Substitutions in a nanobody against an Acinetobacter Cro/CI family regulator

The target was a Cro/CI family transcriptional regulator from Acinetobacter.

Target sequence: MKRREACNLLGCNLLELSIKLNISDSAVAQWGDDRDIPKLREYEVLELVRINKAEAMSNLAMSSDLENIQN

Starting nanobody, numbered sequentially along its chain: DVQLVESGGGLVQAGGSLRLSCAASGFSISDQFLYWGRQAPGKGREWVSDIDPYTGIPYYASSVKGRFTISRDNAKNTLYLQMNNLKPEDTALYYCVKVHVLLSGVENVWGQGTQVTVSS

Predicted complex (target, then binder):
Amino acid sequence: MKRREACNLLGCNLLELSIKLNISDSAVAQWGDDRDIPKLREYEVLELVRINKAEAMSNLAMSSDLENIQN
Amino acid sequence: DVQLVESGGGLVQAGGSLRLSCAASGFSISDQFLYWGRQAPGKGREWVSDIDPYTGIPYYASSVKGRFTISRDNAKNTLYLQMNNLKPEDTALYYCVKVHVLLSGVENVWGQGTQVTVSS
């Protein structure tokens, strides 16, 4: 996974990526754009993606019976 | 602006096939969570299928598995749902959804939907 792919998957910029992964912004900056991110960080990104999917599916179930329409 | 436009719905007899399209604009579908949902008359919304934005692995609701096939064409920025062996219970408004990721949480961005009606 490249750094840009991680940002796109999590809908974030580099600073927000460092926040979501609980690491320094300088660590994220040192990865660069052309190399794969560390494997541990790739697994953490993919786990956050799975969490986001689960939340989106929960919102779908809630919206079918609620007064609020989500757009 | 983010827009999702569904097409390919219609009236079809049981056992028939349709291919739905979701044309996206304002963003690239690469690396994004998009999924197909549906709402039958008088029922709640249900998830139908998605594709993992990184691995490309497809997932299906048990009610459609083996009959429906999700795919995407990144060059056309379009998500597809091939629906085979259609049944009357597949009658619903079909819509594609983009998961918009926030700093805390997510929200769904909806298309307007395309009607699928399966007659017995």

All structures were computer models, and all binding effects were predicted from them rather than measured.

The first design put glutamine in place of the binder's Asn108, in CDR3, and was judged likely to bind far less avidly than the starting nanobody, which remained the incumbent. Asn108 had donated a hydrogen bond to the backbone of target Ala56. Glutamine carries the same amide one carbon farther out, perhaps too far for that bond, although the variant's placement was too uncertain to tell.

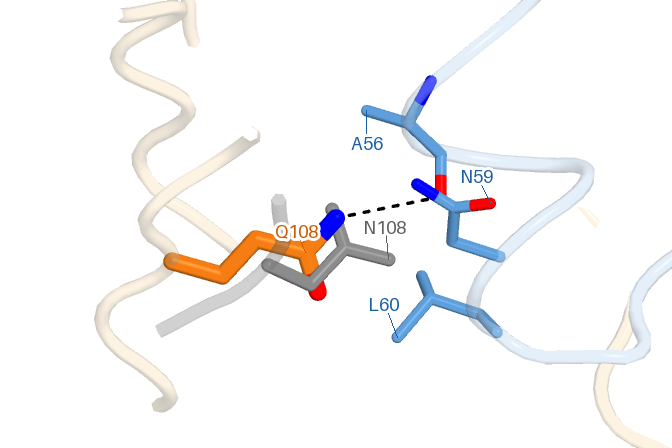
Glutamine (orange) in place of binder Asn108 (gray), with target Ala56, Asn59 and Leu60 in blue. Only one of the repeated predictions is pictured each time, with dashes for its possible hydrogen bonds; the text follows the consensus of the predictions, so the two can differ.

With glutamate in place of Tyr54, in CDR2, the nanobody was expected to show weaker binding than the incumbent. The tyrosine had rested against target Met1, Leu9 and Leu46 and formed a hydrogen bond to the Met1 backbone. No reliable arrangement emerged for the variant, but a carboxylate was presumably a poor partner for three nonpolar side chains.

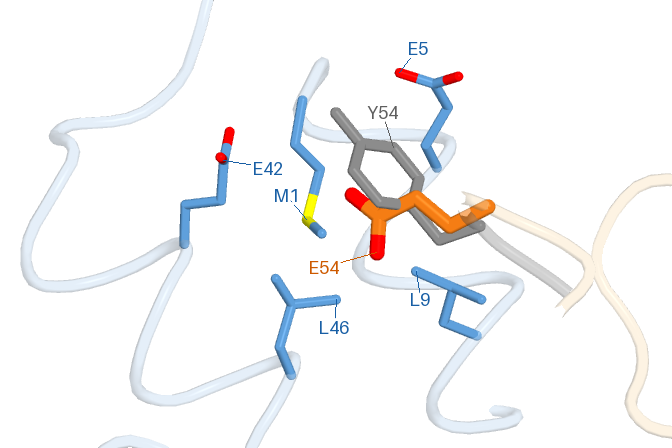
Glutamate in place of Tyr54, overlaid on the earlier pose, with target Met1, Leu9 and Leu46.

According to the prediction, asparagine in place of Tyr59, also in CDR2, made the binder no better or worse at holding the target. Both residues only grazed target Lys53, so the ring had apparently contributed little. The incumbent was retained.

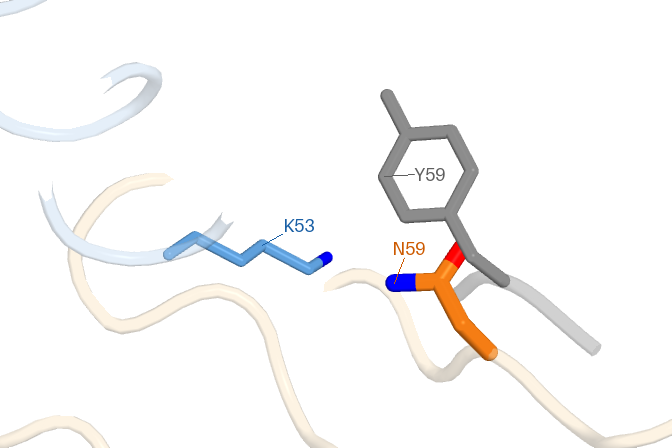
Asparagine in place of Tyr59, with target Lys53.

When glutamate stood in place of Asp50, in CDR2, predicted recognition of the target deteriorated sharply. Asp50 had formed a salt bridge with target Lys53, and the variant's contacts could not be established. Since the charge was conserved, the loss suggested that this ion pair depended on the shorter reach of aspartate.

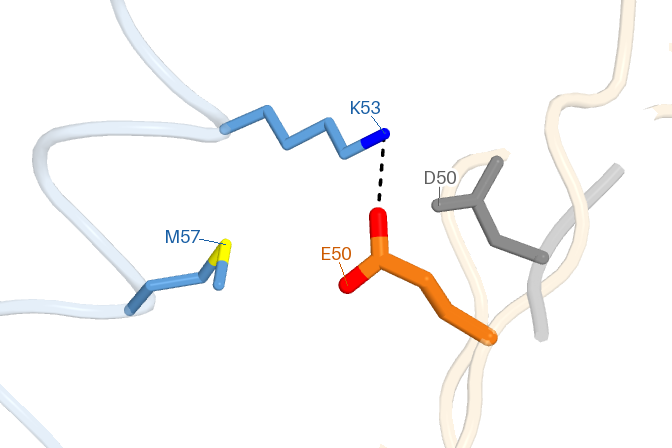
Glutamate in place of Asp50, with target Lys53 and Met57.

Proline in place of Val101 and arginine in place of Asn108, both in CDR3, severely compromised computed affinity. The valine had lain against target Leu10 and Asn52, and the asparagine had bonded to the target backbone at Ala56. Proline restricts a loop's shape, and arginine is much longer than asparagine. Either might have been responsible, and the design gave no trustworthy complex to inspect.

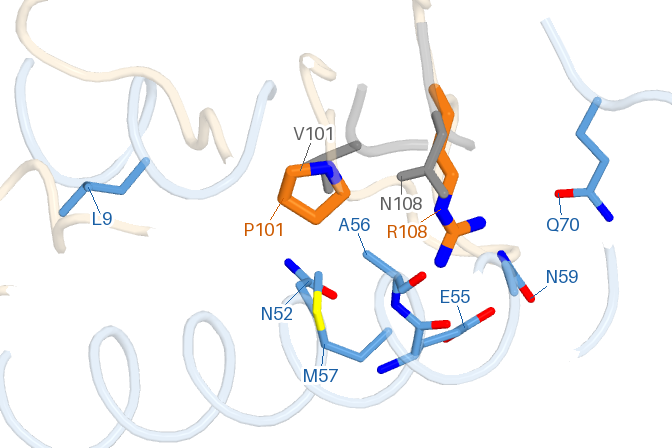
Proline in place of Val101 and arginine in place of Asn108, overlaid on the earlier pose, with target Asn52, Glu55 and Ala56.

A CDR3 design with serine in place of Val101 and isoleucine in place of Glu107 was predicted to bind less avidly than the incumbent. Glu107 had made no consistent target contact, whereas Val101 had supplied a nonpolar surface for target Leu10. Losing that surface was a plausible cause, but the new contacts were uncertain and the two effects could not be separated.

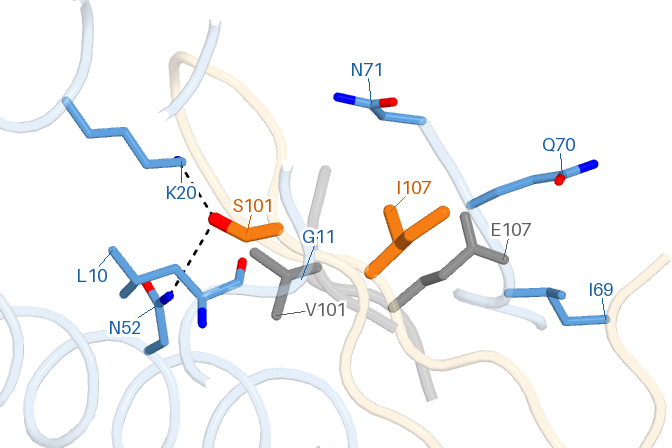
Serine in place of Val101 and isoleucine in place of Glu107, with target Leu10, Lys20 and Asn52.

Glycine in place of Asp31, in CDR1, together with isoleucine in place of Val101, was expected to give binding on par with the incumbent. Asp31 had leaned on target Asn8 and Leu9 while sitting near the like charge of target Glu5. Glycine removed the charge and most of the contact. Isoleucine still met target Leu10 but no longer Asn52, and binder Phe33 lost touch with target Val49. Gains and losses may have cancelled, and neither substitution was adopted from this design.

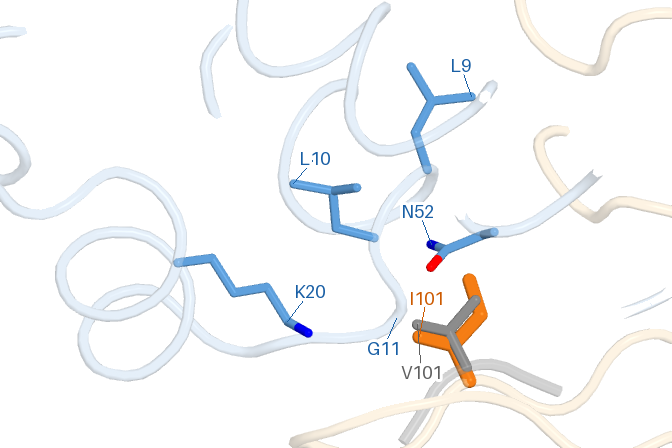
Isoleucine in place of Val101, with target Leu10 and Asn52.

By the prediction, lysine in place of Tyr59 left the binder's hold on the target about the same. It set a positive charge near target Lys53, which tyrosine had merely brushed, and binder Asp31, Phe33 and Tyr35 lost their respective contacts with target Asn8, Val49 and Leu60. The contacts did not explain why this cost so little. Tyrosine stayed.

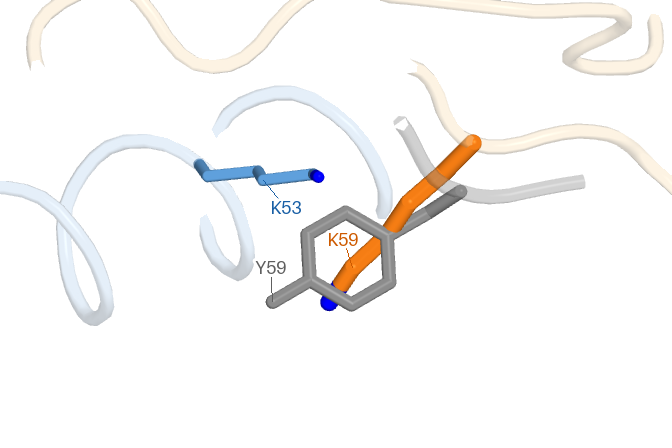
Lysine in place of Tyr59, with target Lys53.

With asparagine in place of Pro53, in CDR2, and alanine in place of Val99, in CDR3, modelled recognition deteriorated greatly. The proline had sat against target Leu9 and the valine against target Ala56. The variant could not be positioned with confidence. Both substitutions reduced the nonpolar surface on offer, and either could have contributed.

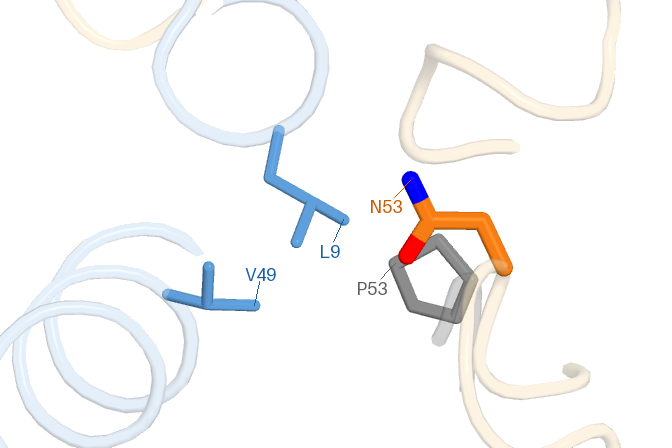
Asparagine in place of Pro53, overlaid on the earlier pose, with target Leu9 and Val49.

Lysine in place of Leu103, in CDR3, compromised predicted affinity. The leucine had lain alongside target Glu16, with its backbone hydrogen-bonded to target Lys20. A positive side chain might have paired with Glu16, but might equally have been repelled by Lys20. The modelled complex was too uncertain to settle the matter.

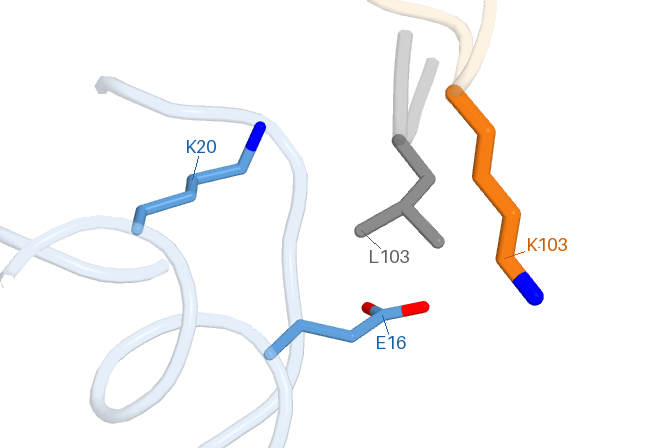
Lysine in place of Leu103, with target Glu16 and Lys20.

The design with leucine in place of Val101 was predicted to bind much less avidly than the incumbent, still the starting nanobody. It yielded no dependable view of the site beside target Leu10 and Asn52. Because isoleucine had been tolerated here, albeit in a paired design, shape seemed to matter more than size: valine and isoleucine branch next to the backbone, and leucine one carbon farther out.

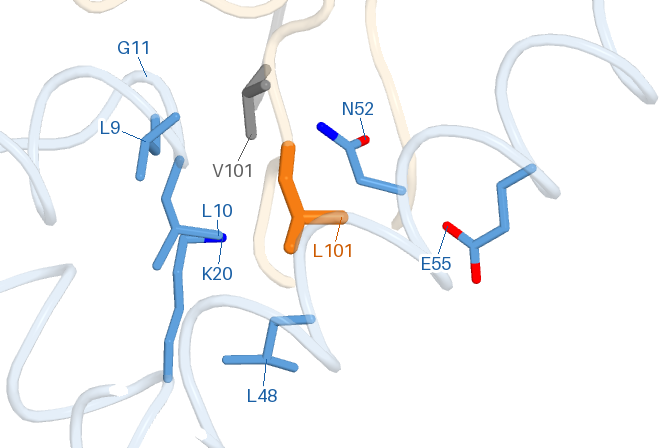
Leucine in place of Val101, with target Leu10, Lys20 and Asn52.

Isoleucine in place of Phe33, in CDR1, was expected to give stronger binding than the incumbent. Like the ring it replaced, it nestled against target Val49 and Lys53, and binder Asp50 now pressed against Lys53 in addition to forming the salt bridge. The smaller side chain may have let that ion pair settle more closely. This design became the incumbent.

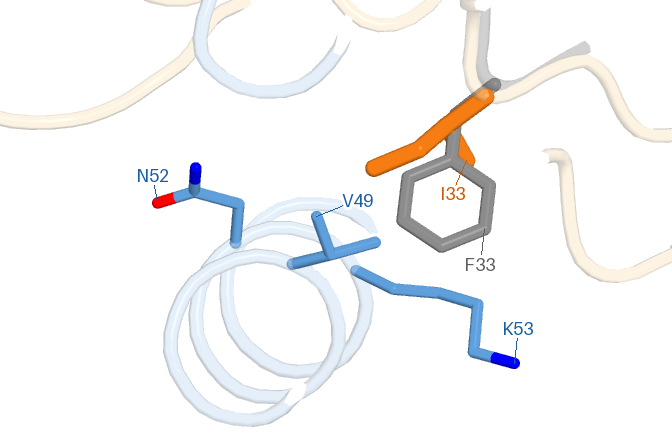
Isoleucine in place of Phe33, with target Val49, Asn52 and Lys53.

On that background, glycine in place of Asp31 made the binder better at holding the target, according to the prediction. In the incumbent, Asp31 had touched and hydrogen-bonded to target Asn8 but remained close to target Glu5. Glycine only skimmed target Asn8 and Leu9, while the binder's Gln32 and the backbone of its Ser30 gained hydrogen bonds to Asn8. Relief of repulsion and a more pliable loop were plausible reasons. The earlier design containing this glycine had differed at positions 33 and 101, which may have masked the benefit. Gly31 was carried forward with Ile33.

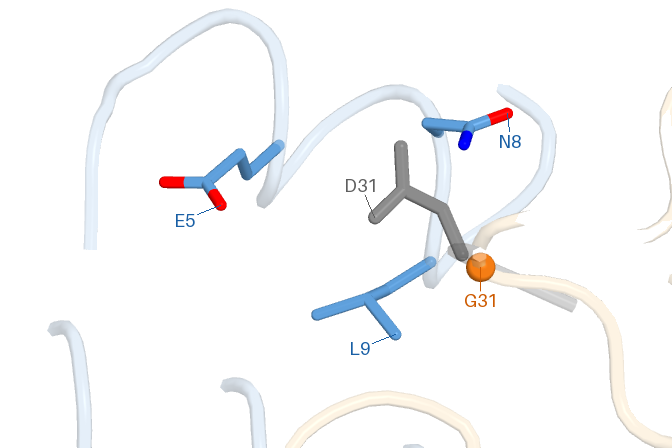
Glycine in place of Asp31, with target Glu5, Asn8 and Leu9.

When tyrosine was put in place of Gly31 and methionine in place of Tyr35, both in CDR1, predicted recognition improved. Tyr31 spread across target Glu5, Asn8 and Leu9 and hydrogen-bonded to Glu5, offering a neutral partner where aspartate had presented a like charge. Tyr35 had met only target Met57 in the incumbent, whereas the flexible methionine also reached target Lys53 and Ala56. These gains apparently outweighed the loss of the hydrogen bonds from binder Ser30 and Gln32 to target Asn8. Neither substitution could be credited alone, and both entered the incumbent.

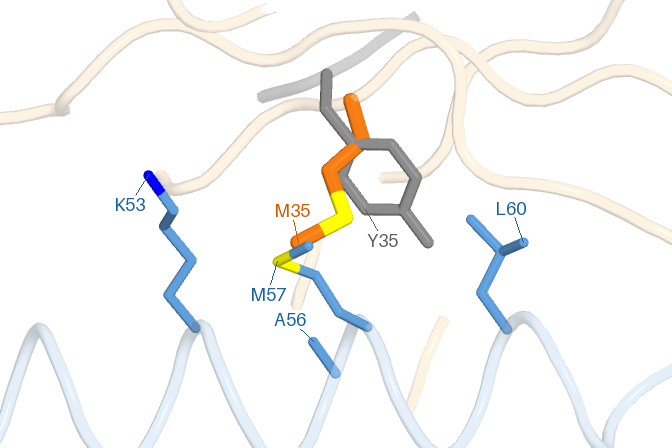
Methionine in place of Tyr35, with target Lys53, Ala56, Met57 and Leu60.

Asparagine in place of Tyr54 lowered computed affinity. It kept contact with target Leu9 and Leu46 but no longer reached target Met1. Taken with the glutamate design, this suggested that the patch was better served by a broad ring than by a smaller polar group, charged or neutral.

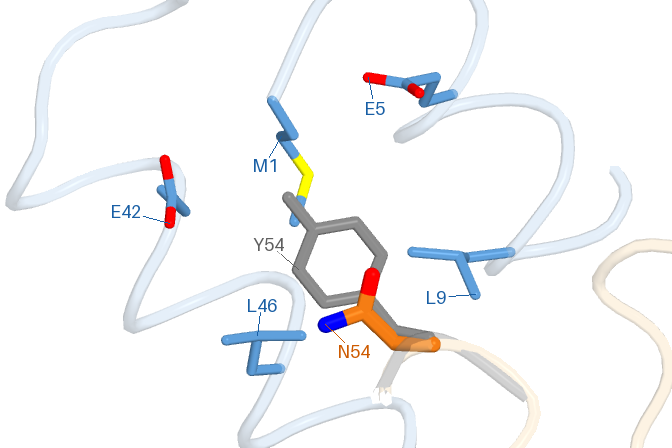
Asparagine in place of Tyr54, with target Met1, Leu9 and Leu46.

A design with tryptophan in place of Pro53 and arginine in place of Leu103 was predicted to bind far less avidly than the incumbent. Tryptophan kept proline's contacts with target Leu9 and Val49 and added Met1 and Leu46, while binder Tyr54 left Leu9 and hydrogen-bonded to target Glu42. Arginine formed a salt bridge with target Glu16, but the backbone hydrogen bonds from binder residues 102 and 103 to target Lys20 both disappeared. Elsewhere, binder Arg45 gained contact with target Ser64, and binder Ile33 parted from target Asn52. The new interactions may have displaced more valuable ones, although the share of each substitution was unknown.

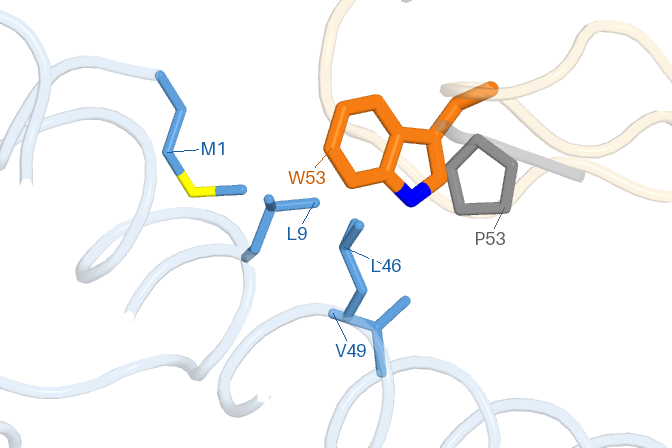
Tryptophan in place of Pro53, with the earlier binder overlaid on the new pose beside target Met1, Leu9, Leu46 and Val49.

The best design overall therefore carried tyrosine in place of Asp31, isoleucine in place of Phe33 and methionine in place of Tyr35. It was predicted to bind far better than the starting nanobody, and its interface was modelled with moderate confidence.

Final sequence: DVQLVESGGGLVQAGGSLRLSCAASGFSISYQILMWGRQAPGKGREWVSDIDPYTGIPYYASSVKGRFTISRDNAKNTLYLQMNNLKPEDTALYYCVKVHVLLSGVENVWGQGTQVTVSS

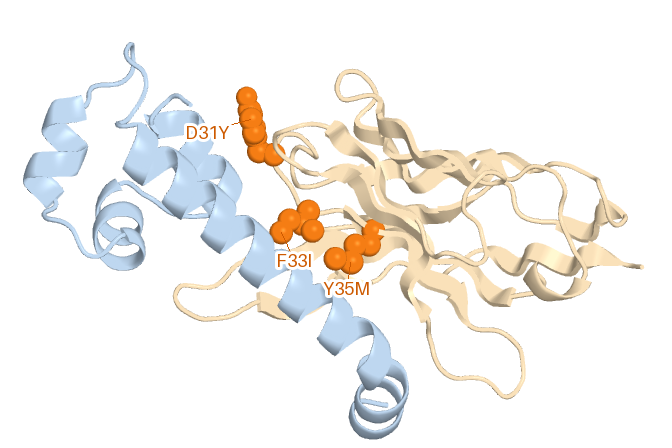
The final complex, with the target pale blue, the binder pale orange and the side chains that differ from the start as orange spheres.

The predictions favored a binder that covered the target's helices with closely fitted, mostly uncharged side chains. In CDR1 this meant isoleucine at 33 against target Val49 and Lys53, together with the pairing of a neutral hydrogen-bonding ring at 31, near target Glu5, and a flexible nonpolar chain at 35, over target Ala56 and Met57. In CDR2 they favored the short acid Asp50 for target Lys53 and the aromatic Tyr54 for target Met1, Leu9 and Leu46, while position 59 was permissive. In CDR3 they favored a beta-branched residue at 101 against target Leu10, leucine at 103 with the loop's backbone bonded to target Lys20, and the short amide Asn108 for the backbone of target Ala56. Binder Pro53 and Val99, changed only in pairs, seemed best retained, and the framework contacts of Trp47 and Trp110 with target Met57 and Leu60 went untested. The predictions disfavored an acid at binder position 31, smaller polar residues at 54, a positive charge at 103, and even conservative changes that lengthened residues 50 or 108 or moved the branch at 101.